Q: The target is a DUF5063 domain-containing protein from Porphyromonas, with this sequence: MTYVRNTKEVGEQICFLSQNSRAIRRYFINFVLQYLDHHRMNKNIYRDEIIAFVTQAVRYCALLAPDASQKWDTETITNCRKILATLYATALSLPAMATDPFASLERVVTEQDYERVKRLLEAVFAEEDMFLDTEVYDMVYSETPIGMSLSELMADLYQYLMDAMWVYREGVESLKEQAIAEIAYTFRYEWGTKLLTVLRQLHRIDANTSEGNTGYDSDEWGDEDLSELYDEA

The starting design is a 75-residue minibinder: MADYWMWPVKIDESGDVYVYEVFIVSSDGGAFLARVSIWESDADDDSDESIANAAKRRAADLFARETGITLEVVR

Here is the predicted structure of the unmutated complex.
Amino acid sequence: MTYVRNTKEVGEQICFLSQNSRAIRRYFINFVLQYLDHHRMNKNIYRDEIIAFVTQAVRYCALLAPDASQKWDTETITNCRKILATLYATALSLPAMATDPFASLERVVTEQDYERVKRLLEAVFAEEDMFLDTEVYDMVYSETPIGMSLSELMADLYQYLMDAMWVYREGVESLKEQAIAEIAYTFRYEWGTKLLTVLRQLHRIDANTSEGNTGYDSDEWGDEDLSELYDEA
Amino acid sequence: MADYWMWPVKIDESGDVYVYEVFIVSSDGGAFLARVSIWESDADDDSDESIANAAKRRAADLFARETGITLEVVR
């Protein structure tokens, strides 16, 4: 494949061919352009559905990266919910790809990184971090709900996603394919349900917070306007 | 104010030319994807990090043209 430094050489060959035949030059240019398009289109790991997934995975990882500077306020939590919902949708569209059982994928999230993310989120959610999950399969064998932790679930998601996105970023094409295949597999059998649990619990927390604060109690809109509509005067 | 994060993905390399797809993402907005080609000489040195930073700088230039937002590339 010829790159930018070799563009001059291709241009010189085109000029040479144009002196011999304009039809041959036009055919050669069209062939080169079609060849480049075919190479781009033949790379499955750069398809729209994979790019959409990678975008959301990278957005999630960016919220929790060690160099993230943003404060985790209500707006950040809302954005995280939107990112996770979109991530789930894009994960459903990931293509089935063969995995190489002999491939060994690099892991980059260390125990220290995992604990950093977990401690960050423990502080964010505070007393809301721990909750009881009444939909765990093992509840059939226990009368006591299983305790779950938002910080732990979200750190698990970070570990799955960051490890895969690092290989997708740094790996050669076959390793990028393996990373996508592996993340699609673990989505189906491991972290997909973790993601849904996080979304359910964040929804529940938001709904409980909203019970004491409605838009009609807001000074900005004026409850008097609504009261006038319902006055029996 | 949105924070932006750049995730440079190397997709090709030939001689001293490198091709990257750079994801520019924000916590409260959309995403911008830039495919850029850079020369090894565009980097401060020949390390992988410096070459990726050159790609980030090129992608940030494209992002600024589209959005008016200037991104600082750290190192």
């Amino acid at each position: 494949m010829t790159y930018v430094r070799n563009t001059k050489e291709v241009g010189e060959q085109i000029c040479f061919l144009s002196q011999n035949s304009r039809a041959i030059r036009r055919y050669f240019i069209n062939f080169v352009l079609q060849y480049l398009d075919h190479h781009r289109m033949n790379k499955n790991i750069y398809r729209d559905e994979i790019i959409a997934f990678v975008t959301q995975a990278v957005r999630y990882c960016a919220l929790l990266a060690p160099d993230a500077s943003q404060k985790w306020d209500t707006e950040t939590i809302t954005n995280c919910r939107k990112i996770l919902a979109t991530l789930y949708a894009t994960a459903l569209s990931l293509p089935a790809m063969a995995t190489d059982p002999f491939a060994s994928l690099e892991r980059v999230v260390t125990e220290q990184d995992y604990e950093r993310v977990k401690r960050l989120l423990e502080a964010v959610f505070a007393e809301e971090d721990m909750f009881l999950d009444t939909e765990v399969y093992d509840m059939v064998y226990s009368e006591t709900p299983i305790g779950m932790s938002l910080s732990e679930l979200m750190a698990d998601l970070y570990q799955y996603l960051m490890d895969a996105m690092w290989v997708y970023r740094e790996g050669v094409e076959s390793l990028k394919e393996q990373a996508i295949a592996e993340i699609a597999y673990t989505f189906r059998y491991e972290w997909g349900t973790k993601l849904l649990t996080v979304l359910r619990q964040l929804h529940r927390i938001d709904a409980n917070t909203s019970e004491g604060n409605t838009g009609y109690d807001s000074d900005e809109w004026g409850d008097e306007d609504l009261s006038e509509l319902y006055d029996e005067a | 104010m949105a924070d932006y994060w750049m995730w440079p993905v190397k997709i090709d390399e030939s001689g001293d030319v490198y091709v990257y797809e750079v994801f520019i993402v924000s916590s409260d907005g959309g995403a911008f994807l830039a495919r850029v080609s850079i020369w090894e000489s565009d980097a401060d040195d020949d390390s992988d990090e410096s070459i990726a930073n050159a790609a980030k700088r090129r992608a940030a230039d494209l992002f600024a043209r589209e959005t008016g937002i200037t991104l600082e590339v750290v190192r």

Where does it sit?

A: Its strands and loops lie against a largely helical part of the target. Every structure here is computed, and every verdict on binding comes from a prediction of the interface, not a measurement.

Q: What does the binder substitution W7L do?

A: It is expected to hurt. W7, in the first strand, packs against target V58, M162, M165, W166 and R169. Leucine probably cannot span that patch, and the variant has no reliable pose.

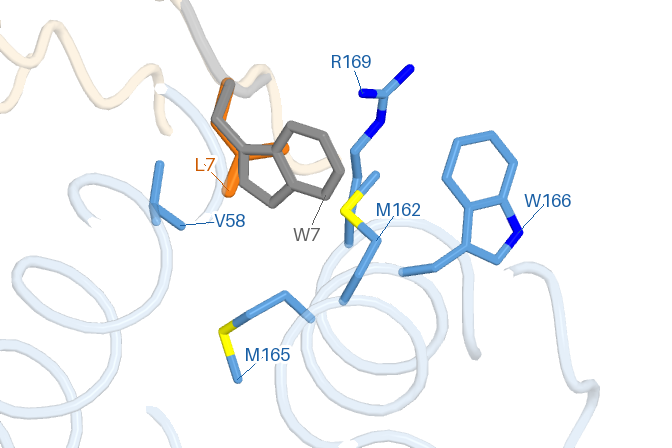
W7L on the earlier pose near target M162, M165 and W166, with the old side chain gray, the new one orange and target residues blue. The close-ups each come from a single predicted structure, whose polar contacts are dashed; the text follows the consensus of the predictions, so the two can differ.

Q: And F23R with D28S?

A: A predicted loss, with no dependable placement. F23, in the second strand, rests on target I51 and V54, while loop residue D28 sits near the like-charged target E75. Putting arginine against hydrocarbon may outweigh any relief of repulsion, but the effects cannot be separated.

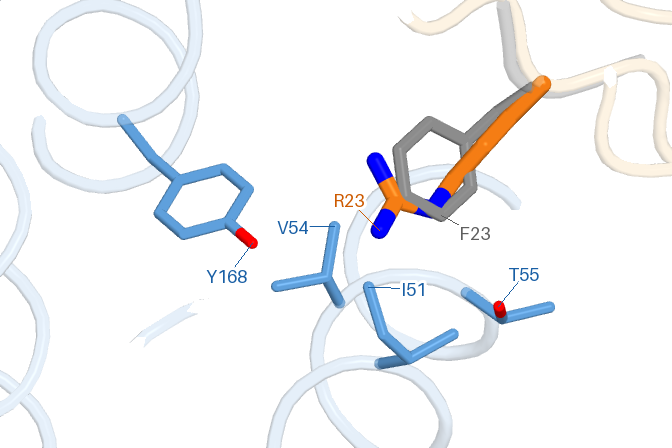
F23R laid onto the earlier pose, beside target I51 and V54.

Q: What about K10G?

A: It comes out behind in the prediction. K10 hydrogen-bonds to target K176 through its backbone, which glycine could also do. Added flexibility may unsettle the first strand, though the new pose is too uncertain to tell.

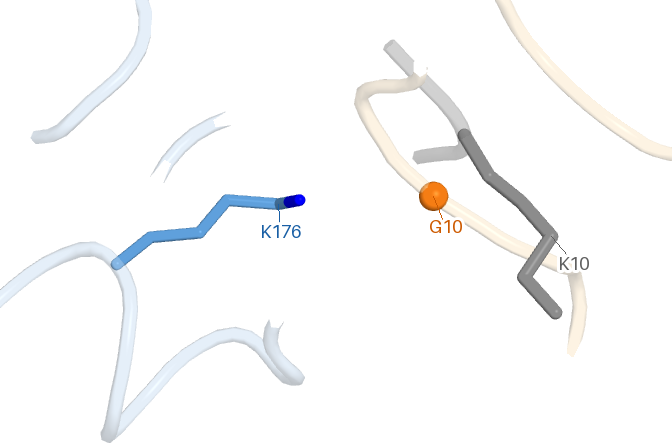
K10G laid onto the earlier pose, beside target K176.

Q: How does W7A fare?

A: Predicted binding is reduced, and the placement is doubtful. Alanine removes the rings that lie against the target methionines. Together with W7L, this suggests the patch needs a broad side chain, beyond simply a nonpolar one.

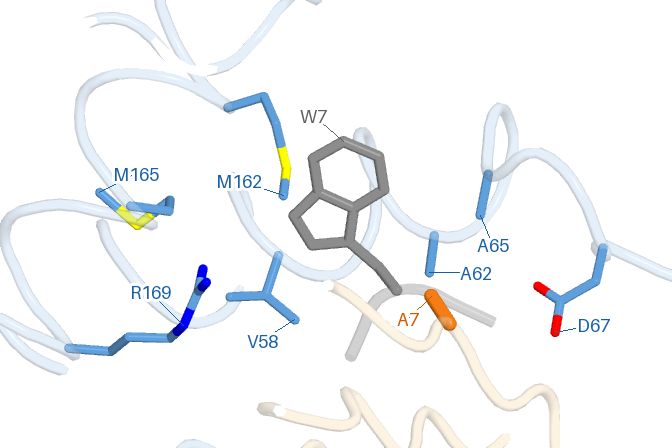
W7A with target V58, M162, M165 and R169.

Q: Suppose P8W, K10E and S27W come together?

A: They are predicted to be deleterious. Originally P8 leans on target R169, K10 bonds to target K176, and loop residue S27 hydrogen-bonds to target Q70 and N79. Added bulk or the reversed charge could interfere, but no trustworthy pose shows which.

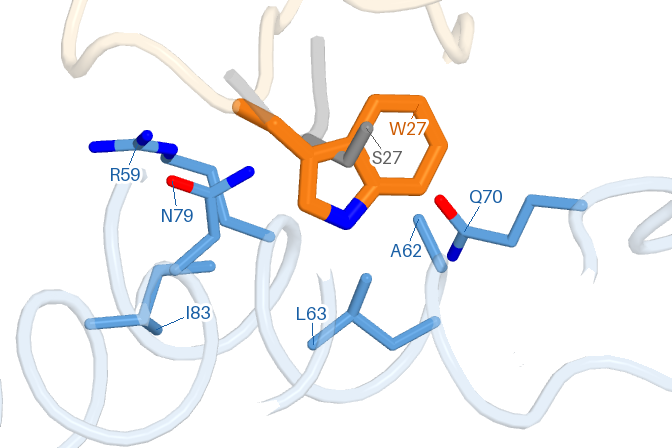
S27W laid onto the earlier pose, near target L63, Q70 and N79.

Q: And V9L, K10R and F23N?

A: A predicted loss, so the start remains the incumbent. V9 normally contacts target Y168 and R169, next to the K10 backbone bond. Polar asparagine seems ill suited to target I51 and V54, but the pose is unresolved and no substitution is isolated.

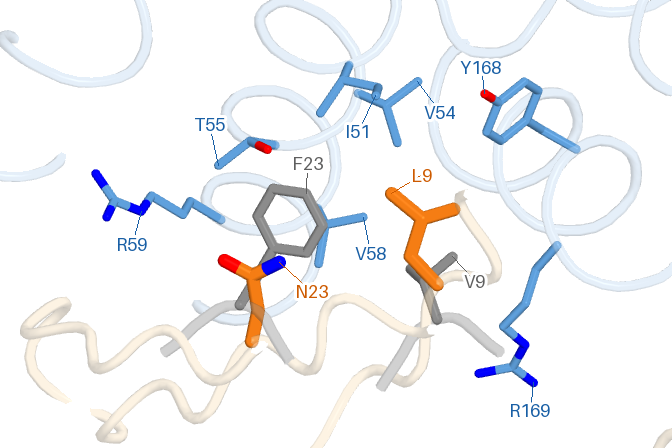
V9L and F23N with target I51, V54, Y168 and R169.

Q: What happens with D3R?

A: A large predicted gain makes this the incumbent. The loop residue gives up its hydrogen bond to target S69 and only grazes it. However, the binder shifts: W5 hydrogen-bonds to target D67, W7 bonds to the backbone of target M165, and S27 meets target L63. The benefit may come from this reseating, with arginine perhaps better tolerated near the acidic D67.

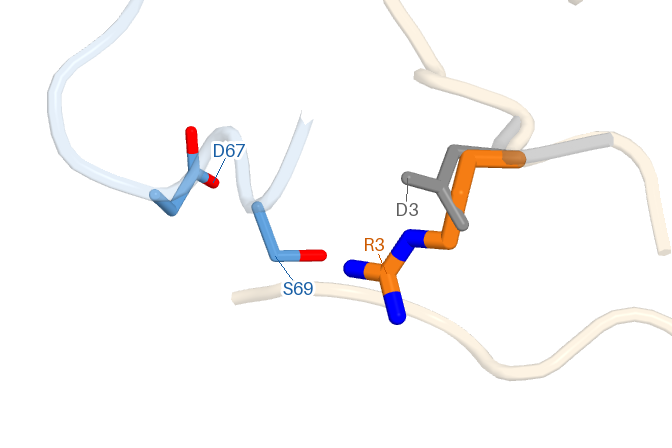
D3R near target D67 and S69, with the old binder laid onto the new pose.

Q: From there, what does L33F do?

A: It comes out far behind in the prediction. L33, in the third strand, lightly touches target Q13, I14, C15 and I51. The variant cannot be placed reliably, perhaps because that space has no room for a rigid ring.

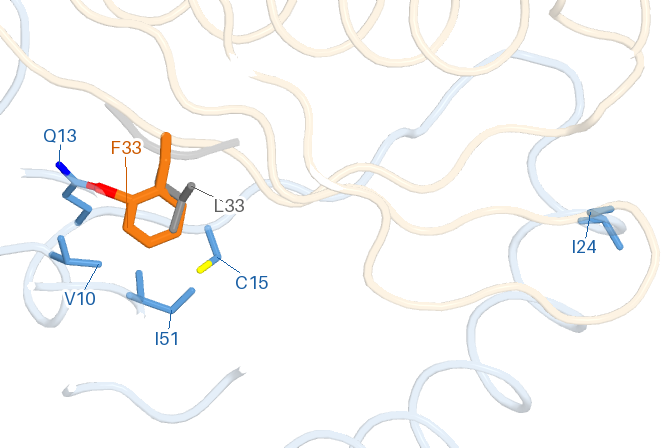
L33F with target Q13, C15 and I51.

Q: And F23L?

A: Predicted binding is greatly reduced. Phenylalanine covers target I51, V54 and T55, whereas leucine settles on T55 and V58. The binder moves, and W5, W7 and K10 lose their hydrogen bonds to the target. The ring's shape seems to help set the whole pose.

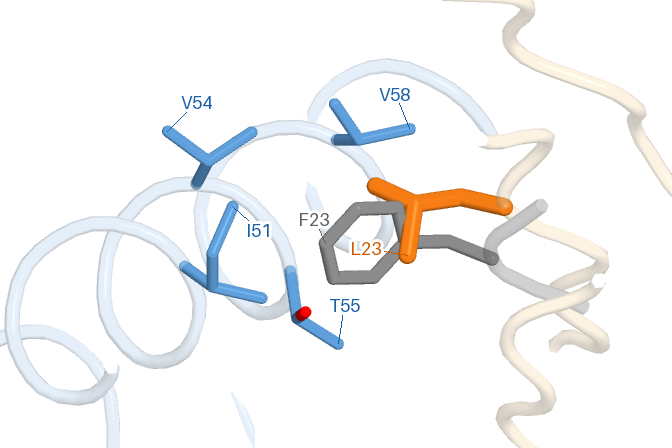
F23L with target I51, V54, T55 and V58.

Q: How about E21N with F32M?

A: The pair is predicted to be beneficial and is carried forward. In the second strand, E21 brushes target Y46 and I51, and N21 only I51. In the third, residue 32 moves from target I14 to F16, and L33 now packs against target I51, although the W5 and K10 hydrogen bonds go. Removing a charge beside nonpolar I51 may help, but this step does not isolate that.

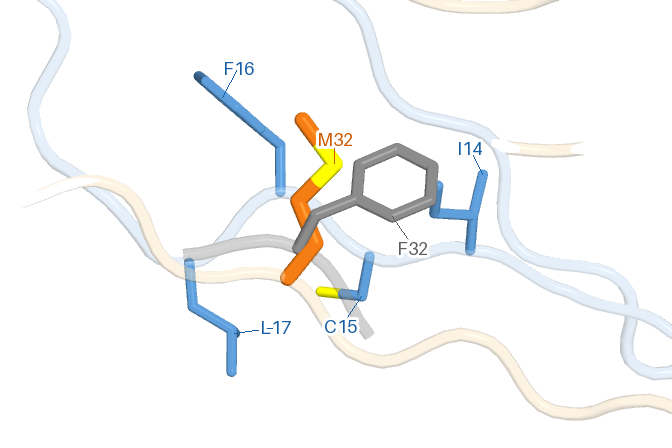
F32M with target I14 and F16.

Q: What does P8L do?

A: It is expected to hurt. Proline nestles against target R169, while leucine hardly reaches it and the pose shifts. Proline's constrained backbone may hold the neighbouring W7 and V9 in place.

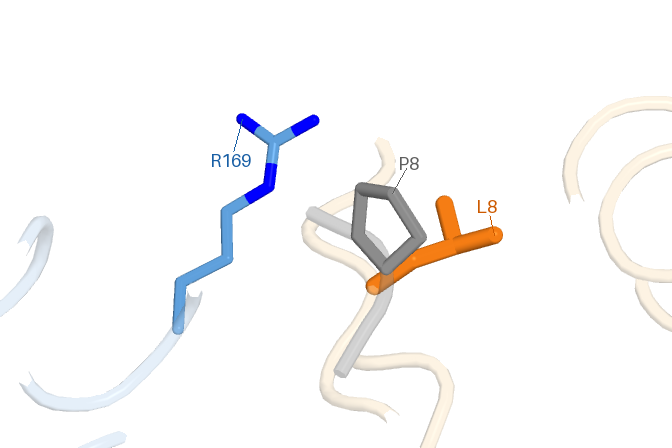
P8L beside target R169.

Q: What if R3D and M32F restore the starting residues, alongside S37E?

A: Predicted binding is improved, giving a new incumbent. Residue 3 hydrogen-bonds to target S69 both before and after, and residue 32 stays against target F16. In the third strand, S37 skims target K8 and E12, and E37 skims V10 and E12. These contacts do not explain the gain, but R3 and M32 are dispensable in this combination.

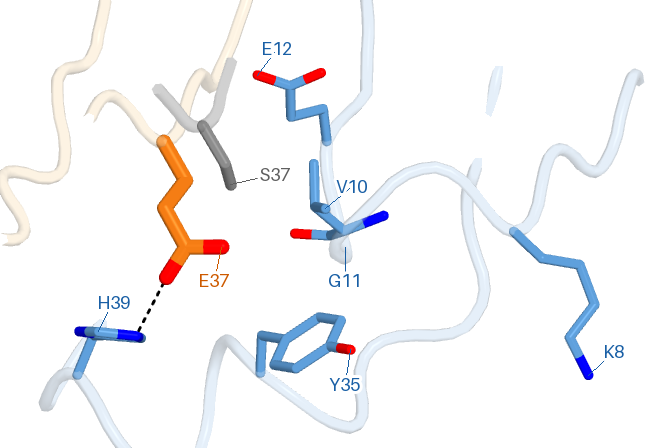
S37E with target K8, V10 and E12.

Q: And D12T?

A: A predicted loss. This first-strand position goes from a glancing contact with target R40 to a hydrogen bond, and binder R35 gains a salt bridge to target D37. Yet the pose shifts and binder R58 loses its salt bridge to target E12, which may cost more than the new bonds return.

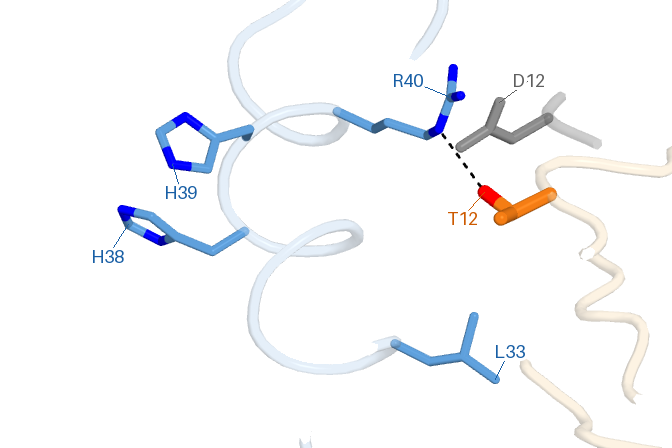
D12T with target H38, H39 and R40.

Q: What of V25A, A31L and L62F together?

A: They are predicted to be strongly deleterious. V25 packs against target V58 and R59, while alanine makes only faint contact. L31 reaches target T55 and R59 more fully than A31, and helix residue 62 loses its light touch on target E12, Q13 and I14. The shifted binder gains backbone hydrogen bonds but loses the R58 salt bridge and some W5 and L33 packing. No single substitution can be blamed.

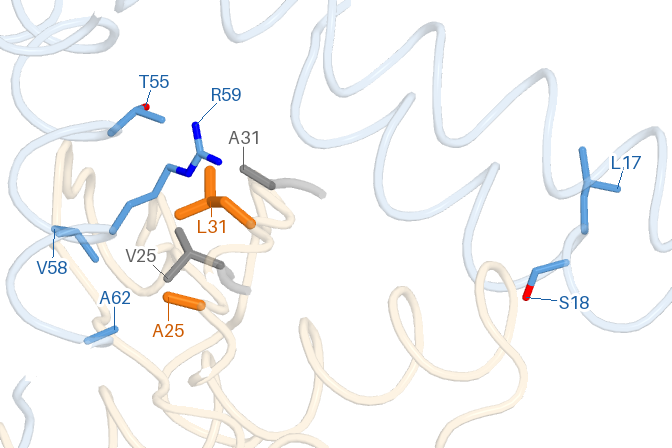
A31L and V25A with target T55, V58, R59 and A62.

Q: How do V9T and D28T fare?

A: They bring a large predicted loss. T9 hydrogen-bonds to target K176 and the backbone of target Y168 and R169, but gives up valine's packing on Y168. T28 removes the like charge near target E75 and grazes target N79. Meanwhile the binder moves, losing the R58 salt bridge and L33's packing on target I51. The added polar bonds apparently do not compensate.

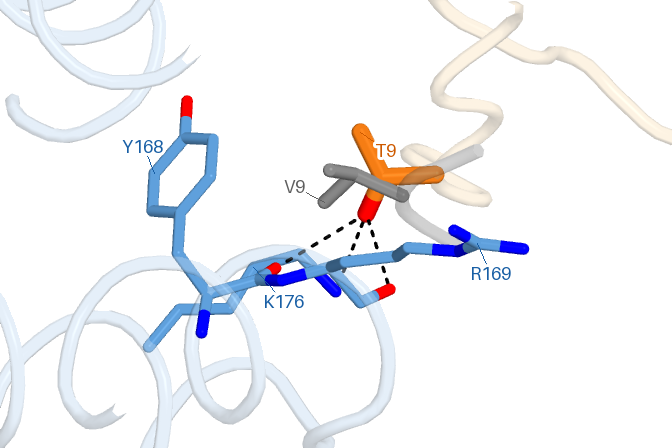
V9T with target Y168, R169 and K176.

Q: And R58P with L62F?

A: This step comes out behind in the prediction. R58 loses its packing and salt bridge with target E12, and neither helix position keeps a steady contact in the shifted pose. Proline may also distort the helix, though L62F could contribute to the loss.

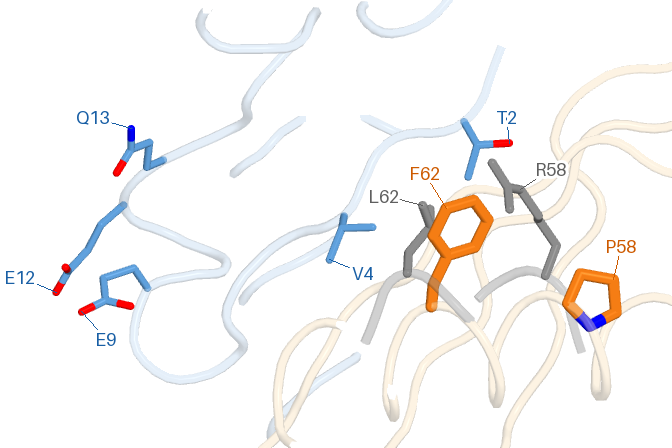
L62F and R58P with target E9, E12 and Q13.

Q: Which design is best overall?

A: The incumbent from the R3D, M32F and S37E step comes out far ahead of the start in the prediction, with a confidently modelled interface. It differs from the start only by E21N and S37E: MADYWMWPVKIDESGDVYVYNVFIVSSDGGAFLARVEIWESDADDDSDESIANAAKRRAADLFARETGITLEVVR

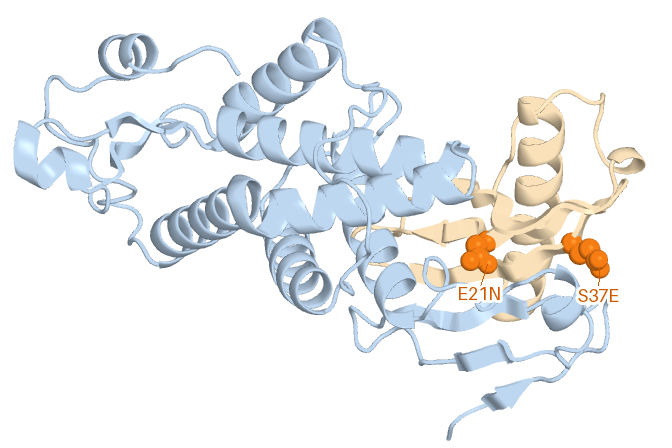
The final complex, with the target pale blue, the binder pale orange and the E21N and S37E side chains as orange spheres.

Q: What does this target want from a binder?

A: The predictions favor a nonpolar strand face against the target helices: W5 on target V58, C61 and A62, a broad W7 on target M162, M165 and W166, and an aromatic F23 on target I51, V54 and T55. Proline suits position 8, and valine appears to suit 9 and 25, though that evidence comes from combined substitutions.

Alongside, binder L33 and R35 pair backbones with target C15 and Q13, F32 rests on target F16, and a positive R58 meets target E12. N21 and E37 accompany the best prediction, with their individual roles unresolved.

The predictions argue against shrinking W7 or F23, putting phenylalanine at 33 or glycine at 10, and adding hydrogen bonds at the expense of existing packing or the R58 salt bridge.